Side-chain substitutions in an antibody Fv against orotate phosphoribosyltransferase

The target is orotate phosphoribosyltransferase from a Flavobacteriaceae bacterium: MRLESSIATLTKPVEEVFEKLTQASTYKLLMPKEASFHVKDDKHFSFKLAGMPVIPLKLELQKPNTQIVMTADGGSVPFELHANLEAIDGETKIQLVFEGNINPMMQMMVKKPLIQFLEVLITNSGKL

The starting Fv (heavy chain H: and light chain L:, each numbered sequentially; target residues take no prefix): VH: QVQLQQSGADLVRPGASVKLSCTASGFSITKTAIHWVKQRPEQGLEWIGRIDAKKGDAKYAPKFQDKATLTADTSSNTAYLQLSSLTSEDTAVYYCGRISQFDSWGQGTTLTVSS VL: DIVMTQSQKLMSTSVGDRVSITCKASQIVGIELAWYQQKPGQSPKPLIYLAANRYTGVPDRFTGSGSGTDFTLTINNVQSDDLADYFCLQSLNSPHTFGAGTKLELK

Modelled complex:
Amino acid sequence: MRLESSIATLTKPVEEVFEKLTQASTYKLLMPKEASFHVKDDKHFSFKLAGMPVIPLKLELQKPNTQIVMTADGGSVPFELHANLEAIDGETKIQLVFEGNINPMMQMMVKKPLIQFLEVLITNSGKL
Amino acid sequence: QVQLQQSGADLVRPGASVKLSCTASGFSITKTAIHWVKQRPEQGLEWIGRIDAKKGDAKYAPKFQDKATLTADTSSNTAYLQLSSLTSEDTAVYYCGRISQFDSWGQGTTLTVSS
Amino acid sequence: DIVMTQSQKLMSTSVGDRVSITCKASQIVGIELAWYQQKPGQSPKPLIYLAANRYTGVPDRFTGSGSGTDFTLTINNVQSDDLADYFCLQSLNSPHTFGAGTKLELK
Repeated sequence: MRLESSIATLTKPVEEVFEKLTQASTYKLLMPKEASFHVKDDKHFSFKLAGMPVIPLKLELQKPNTQIVMTADGGSVPFELHANLEAIDGETKIQLVFEGNINPMMQMMVKKPLIQFLEVLITNSGKL
Repeated sequence: QVQLQQSGADLVRPGASVKLSCTASGFSITKTAIHWVKQRPEQGLEWIGRIDAKKGDAKYAPKFQDKATLTADTSSNTAYLQLSSLTSEDTAVYYCGRISQFDSWGQGTTLTVSS
Repeated sequence: DIVMTQSQKLMSTSVGDRVSITCKASQIVGIELAWYQQKPGQSPKPLIYLAANRYTGVPDRFTGSGSGTDFTLTINNVQSDDLADYFCLQSLNSPHTFGAGTKLELK
């Protein structure tokens, strides 16, 4: 299952945006206001939405100024969250992508809430 | 503080050309694009285009491609909008702005084209 | 070109009211939607970027919402200083396009 956020154009150079996104603590800015957020170390963080289990993430791969890959740090369902970056006119285009191996029945139930979650994250990227 | 200072009001005859200026302070125009808009009471706001001063290239809305020329002078930190073959339809207030989302606007330049 | 429609050209309100100004895009613009305030004889003042983010110095009573094609600027506890024209801008696709504006006035 692959889901994409909207694209956001950030008013900062791609190097600056990328630098911030390599730090686990930065992701607190992206979270919904209601979410609990915890940083374990420079590469590990977790968050919790009401009524859901804690979701641990690890900053796994970093392609300079182009992509950050975050992976599920354990749990029952393997997935990735990508932050894809492109430099345009001294600004940065960013898009979030979810990729997960979710069975078809579960996909029907989680697709809409997960798209809504990605839209919150991408909207909050304006805070970077 | 970020500021965009535009050239003063101008009165020109039909058929002439005019060059409007937008001088930046508090940032370099080589770091961000400068965008231009036209405002008329009946037609609202229309995006003209943007100039990338570092690369020296411009993009235009199709409506303005044969009317407008966008340039920049990095040594003076100034962007320019040149309008050619002026008609009464070019009578408007022209604004410059920083970045595609216009987080800063110039004060506007009133252009009057009158015979 | 993406047409940005503000269906309400004029809205009358009272101080203290809540007002919602809408902007609809003819095509999906995601969250690349901004809101501006303009008073007569002045340049536009930026309010909202990326659909829901307030610019520095913009009061909390201004909130932006929506994504995709349907967007709303909400003004809570309207003040007399809020009487102005309000318009949206999409910046996803070239040419960037503006709504025609909504004028907010007191009853």

The structures and binding effects described here, however plausible, are computed predictions rather than measurements.

1. The first round makes the substitution L:N53S in CDR-L2, where the asparagine hydrogen-bonds to the backbone of T123 in a target helix. With serine there, predicted binding falls sharply. No reliable pose emerges, perhaps because serine is too short to reach that backbone. The starting design remains the running best.

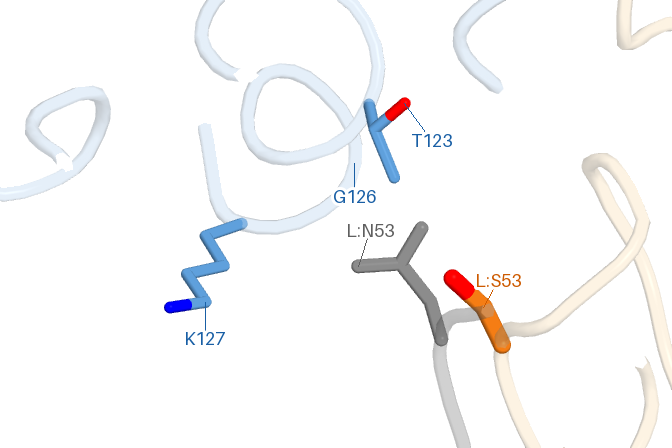
L:N53S beside T123, G126 and K127, with the old side chain gray, the new one orange and target residues blue. In every panel, a dashed line is a polar contact in that particular model; the text goes by what most predictions agree on, which may be fewer bonds.

2. L:L50Y replaces a CDR-L2 leucine that rests against A8 on a target strand. Following this substitution, the modelled complex shows severely impaired binding. The Fv cannot be placed with confidence, and the aromatic ring may be too bulky for this site.

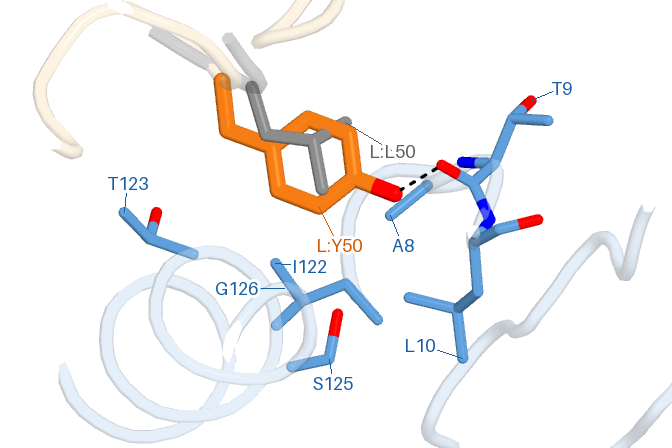
L:L50Y with target residues including A8, L10, I122 and G126.

3. H:T32R in CDR-H1 is paired with H:Q101H in CDR-H3. The threonine only grazes D89, while the glutamine hydrogen-bonds to the T9 backbone. Compared with the running best, the variant gains predicted affinity, and both substitutions are carried forward. H:R32 hydrogen-bonds to the backbones of T11 and G90, and H:H101 keeps the T9 bond while packing against T11. The light chain adds packing at A8, T11 and G126 but gives it up at S6. Better coverage around T11 may explain the gain, though neither substitution can be credited alone.

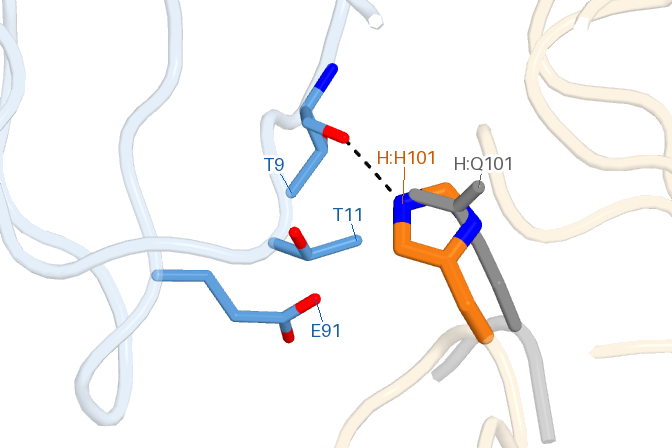
H:Q101H beside T9, T11 and E91.

4. L:N53L replaces the asparagine that bonds to the T123 backbone and now also lies against G126. In predicted binding, this variant is greatly impaired. It has no dependable pose. Leucine is close to asparagine in size but has no polar group, which suggests that the hydrogen bond matters.

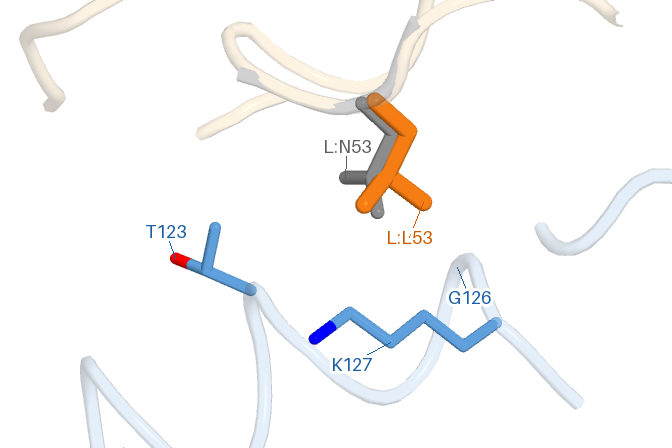
L:N53L overlaid on the earlier pose, near T123, G126 and K127.

5. H:R32H and H:R50H change the arginine that bonds to the T11 and G90 backbones and the CDR-H2 arginine that forms a salt bridge with D89. When both are applied, predicted binding goes down. H:H32 only brushes T11 and G90, H:H50 meets D89 with a hydrogen bond, and some packing on T11 disappears. Histidine is shorter and mostly neutral, so it probably suits this acidic patch less well, although the two effects cannot be separated.

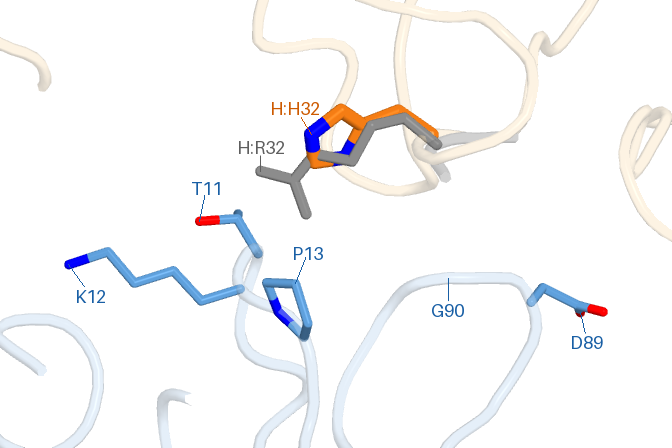
H:R32H with target residues including T11, D89 and G90.

6. H:I99M alters a CDR-H3 isoleucine packed against T11 and E91. Following the substitution, the complex shows essentially unchanged predicted binding, and the running best keeps isoleucine. Methionine touches the same residues, while H:R32 trades its backbone bonds for a salt bridge with E16. One large hydrophobic side chain seems about as good as the other here.

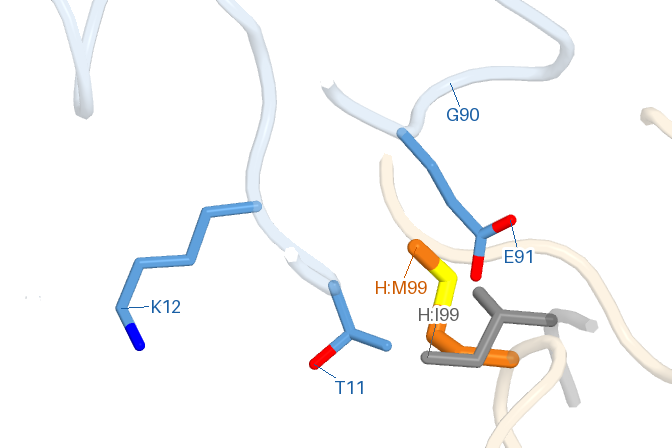
H:I99M beside T11, K12, G90 and E91.

7. L:N53M again replaces the asparagine that contacts T123 and G126. Relative to the running best, the variant suffers a large loss of predicted affinity. Its placement on the target is uncertain. Serine, leucine and methionine all fare badly, so the site appears to need both the reach and the polarity of the amide.

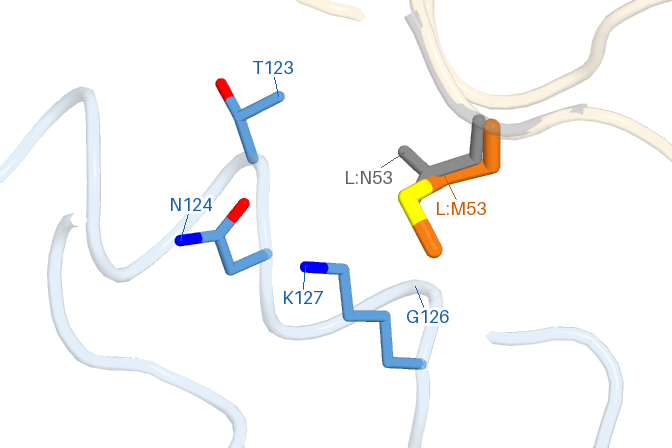
L:N53M overlaid on the earlier pose, near T123, N124, G126 and K127.

8. L:E32N changes a CDR-L1 glutamate that lies against A8 and T9 and hydrogen-bonds to the backbone and side chain of T9. Binding of this variant is predicted to be impaired. Asparagine still bonds to T9 and adds a bond to the I7 backbone, but no longer packs on T9. Glutamate's length or charge may matter, though the contacts do not clearly explain the loss.

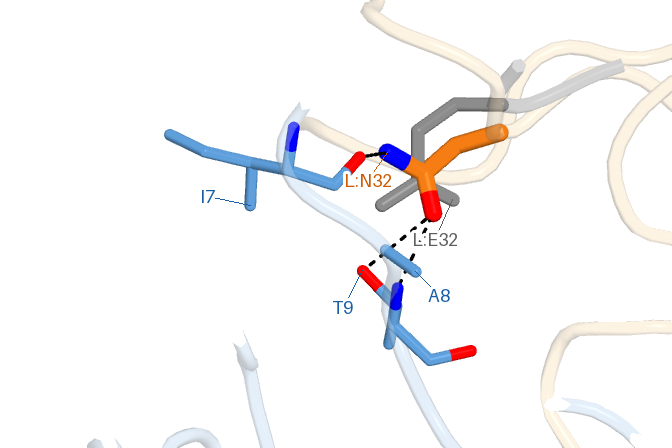
L:E32N beside I7, A8 and T9.

9. H:D52N replaces a CDR-H2 aspartate that sits close to the similarly charged D89. With this substitution, predicted binding goes up, and the variant becomes the running best. H:N52 hydrogen-bonds to D89, and the other contacts stay as they were. The amide preserves the shape of the side chain while probably turning a repulsion into an attraction.

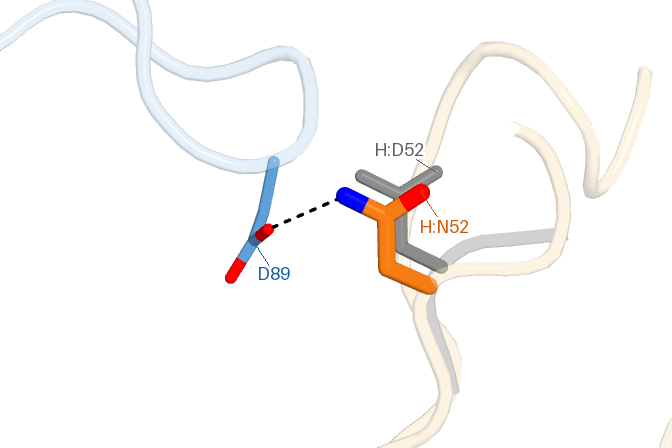
H:D52N beside D89.

10. L:E32S replaces the glutamate that engages A8 and T9. Afterward, the modelled complex shows far weaker binding. No trustworthy pose is found. Serine can form hydrogen bonds, but it is probably too short to make them with this strand.

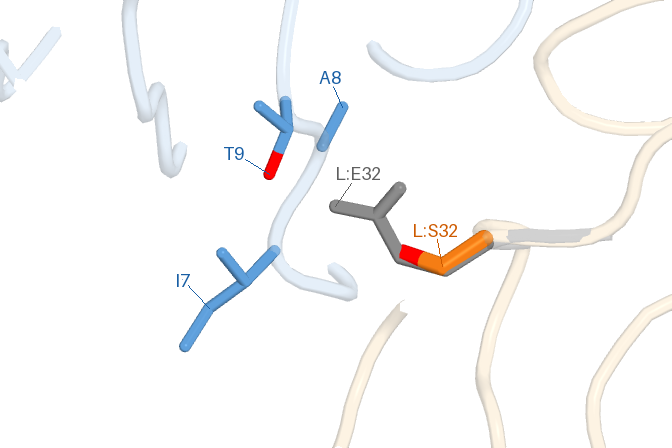
L:E32S overlaid on the earlier pose, near I7, A8 and T9.

11. H:S100A changes a CDR-H3 serine that hydrogen-bonds to E91 through both its backbone and its hydroxyl. Against the running best, the variant loses predicted affinity. The backbone bond survives and H:H101 picks up a bond to E91, but this apparently does not make up for the missing hydroxyl.

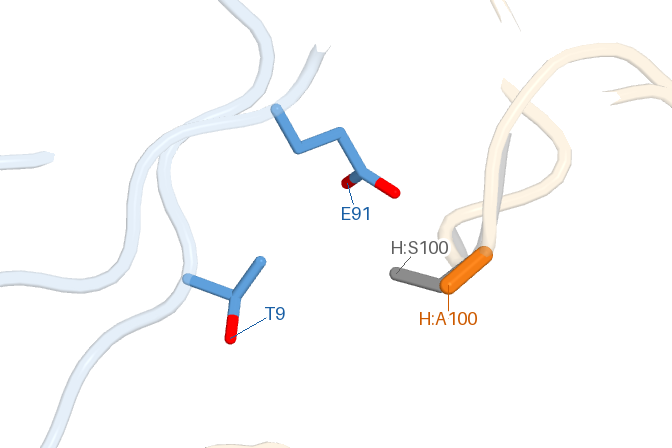
H:S100A beside T9 and E91.

12. H:R32L is combined with H:H101Q, which restores the original glutamine. The arginine bonds to the T11 and G90 backbones, and the histidine contacts T9 and T11. In computed binding, the double variant is impaired. Leucine merely rests on G90, while glutamine keeps the T9 bond without the T11 packing. Contacts gained in round 3 are thus undone, a likely cause, though each substitution's share is unknown.

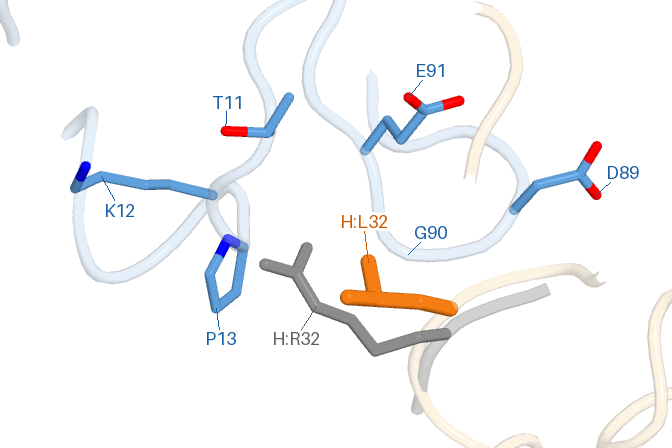
H:R32L with target residues including T11, G90 and E91.

13. L:L50S puts a small polar residue in place of the leucine lying against A8. If it is applied, binding is expected to go down. Serine touches G126 instead, L:Y49 loses its hold on G126, and L:I31 leaves I122. Together with round 2, this suggests that a medium-sized aliphatic side chain fits here and supports its neighbours.

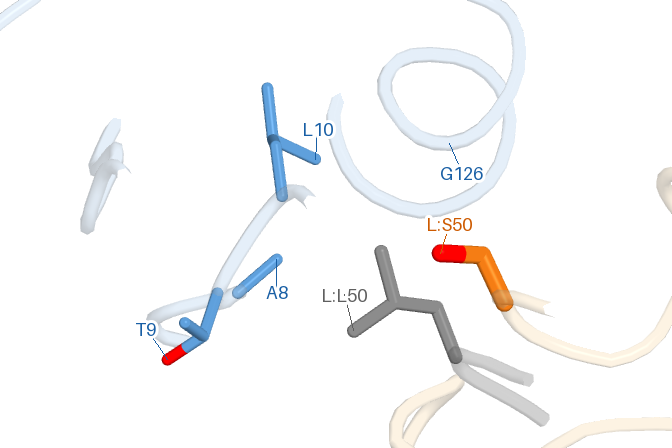
L:L50S beside A8, T9, L10 and G126.

14. L:Y49W changes a framework tyrosine that touches T11 and G126 and hydrogen-bonds to the G126 backbone. Following the substitution, predicted binding is severely impaired. The pose shifts, and tryptophan finds no lasting contact with the target. The larger ring, which lacks the hydroxyl, probably cannot reproduce tyrosine's fit.

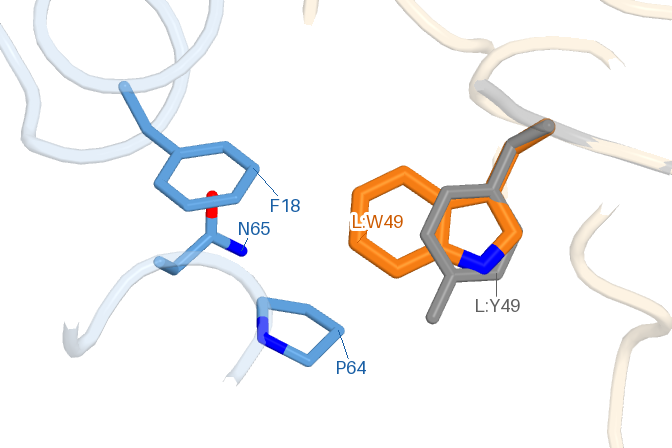
L:Y49W with the earlier binder overlaid on the variant's pose, showing F18, P64 and N65.

15. H:S100R is paired with L:G30L in CDR-L1. The serine bonds to E91, and the glycine scarcely reaches S6. Compared with the running best, the variant shows a large loss of predicted affinity. Arginine packs against T9 and E91 and keeps the backbone bond to E91, but the side-chain bond is gone. Leucine settles on S6, while L:I31 loses T123. The missing hydroxyl or crowding at either site could be responsible.

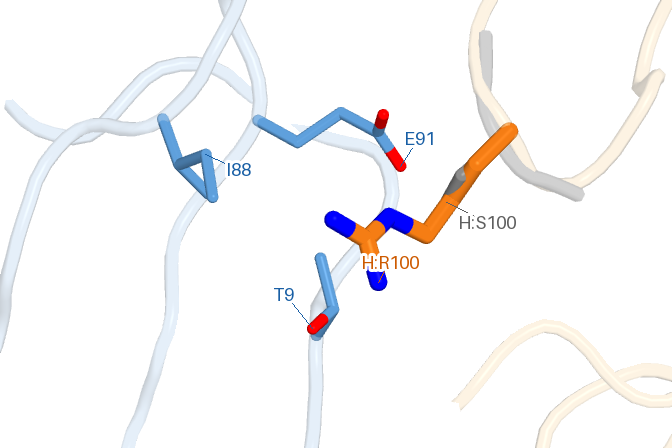
H:S100R beside T9, I88 and E91.

16. L:E32V places a branched hydrophobic residue where glutamate bonds to T9 and packs along the strand. This variant is much impaired in predicted binding. Its pose is unresolved. Valine's side chain cannot hydrogen-bond, and the three substitutions tried here together point to a need for a polar group with sufficient reach.

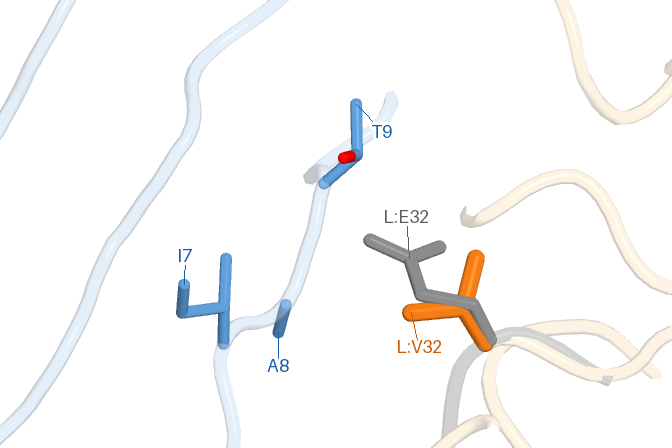
L:E32V overlaid on the earlier pose, near I7, A8 and T9.

17. H:I99G removes the side chain that packs against T11 and E91. With glycine in place, predicted binding goes up, and the substitution is kept. H:G99 hardly contacts E91, but H:R32 gives up its backbone bonds to pack on T11 and form a salt bridge with E91. L:I31 also loses its contact with A8. Glycine probably gives the arginine access to E91 that both isoleucine and methionine obstruct.

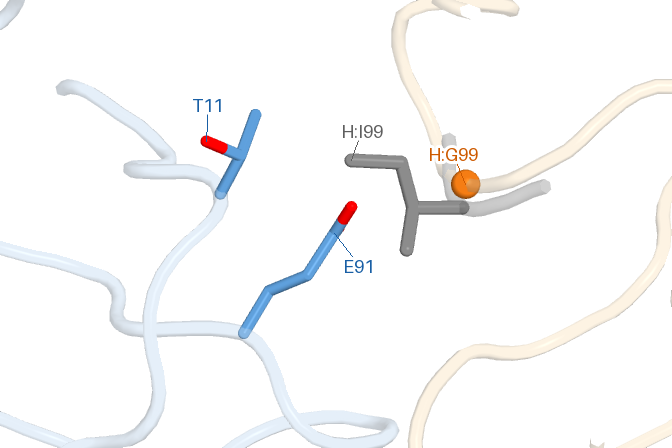
H:I99G beside T11 and E91.

The best design overall carries H:T32R, H:D52N, H:I99G and H:Q101H, has a confidently modelled interface, and is predicted to bind far better than the start: VH: QVQLQQSGADLVRPGASVKLSCTASGFSITKRAIHWVKQRPEQGLEWIGRINAKKGDAKYAPKFQDKATLTADTSSNTAYLQLSSLTSEDTAVYYCGRGSHFDSWGQGTTLTVSS VL: DIVMTQSQKLMSTSVGDRVSITCKASQIVGIELAWYQQKPGQSPKPLIYLAANRYTGVPDRFTGSGSGTDFTLTINNVQSDDLADYFCLQSLNSPHTFGAGTKLELK

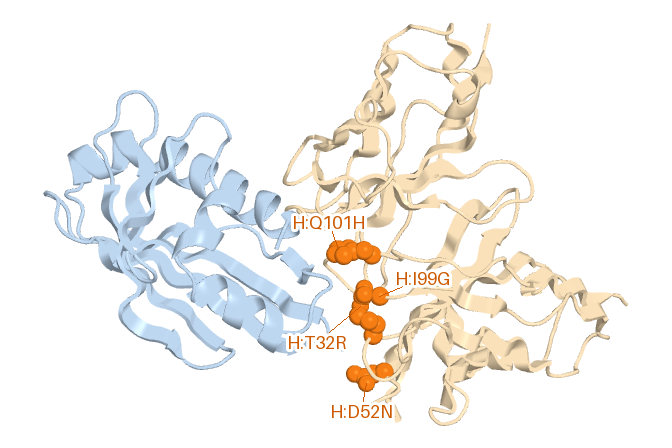
The whole final complex, with the target pale blue, the binder pale orange and side chains that differ from the start as orange spheres.

At the target's acidic D89 and E91, the predictions favor positive charge and neutral hydrogen-bond donors. H:R50 and H:N52 engage D89, with H:A33 packed alongside, while H:R32 and the hydroxyl of H:S100 engage E91. Glycine at H:99 appears to help by leaving room for a neighbour.

Along the strand at A8 and T9, they favor the long polar side chain of L:E32, the medium-sized hydrophobic one of L:L50, and a bond from H:H101 to the target backbone. On the helix, they favor L:N53 and L:Y49 bonding to the backbones of T123 and G126. L:I31 adds packing on S6, I122 and T123, and L:S67 bonds to E119, although neither position is varied.

The predictions argue against a negative charge beside D89, shorter residues at L:32, serine or hydrophobic residues at L:53, loss of the H:S100 hydroxyl, a larger ring at L:49, and either an aromatic or a small polar residue at L:50.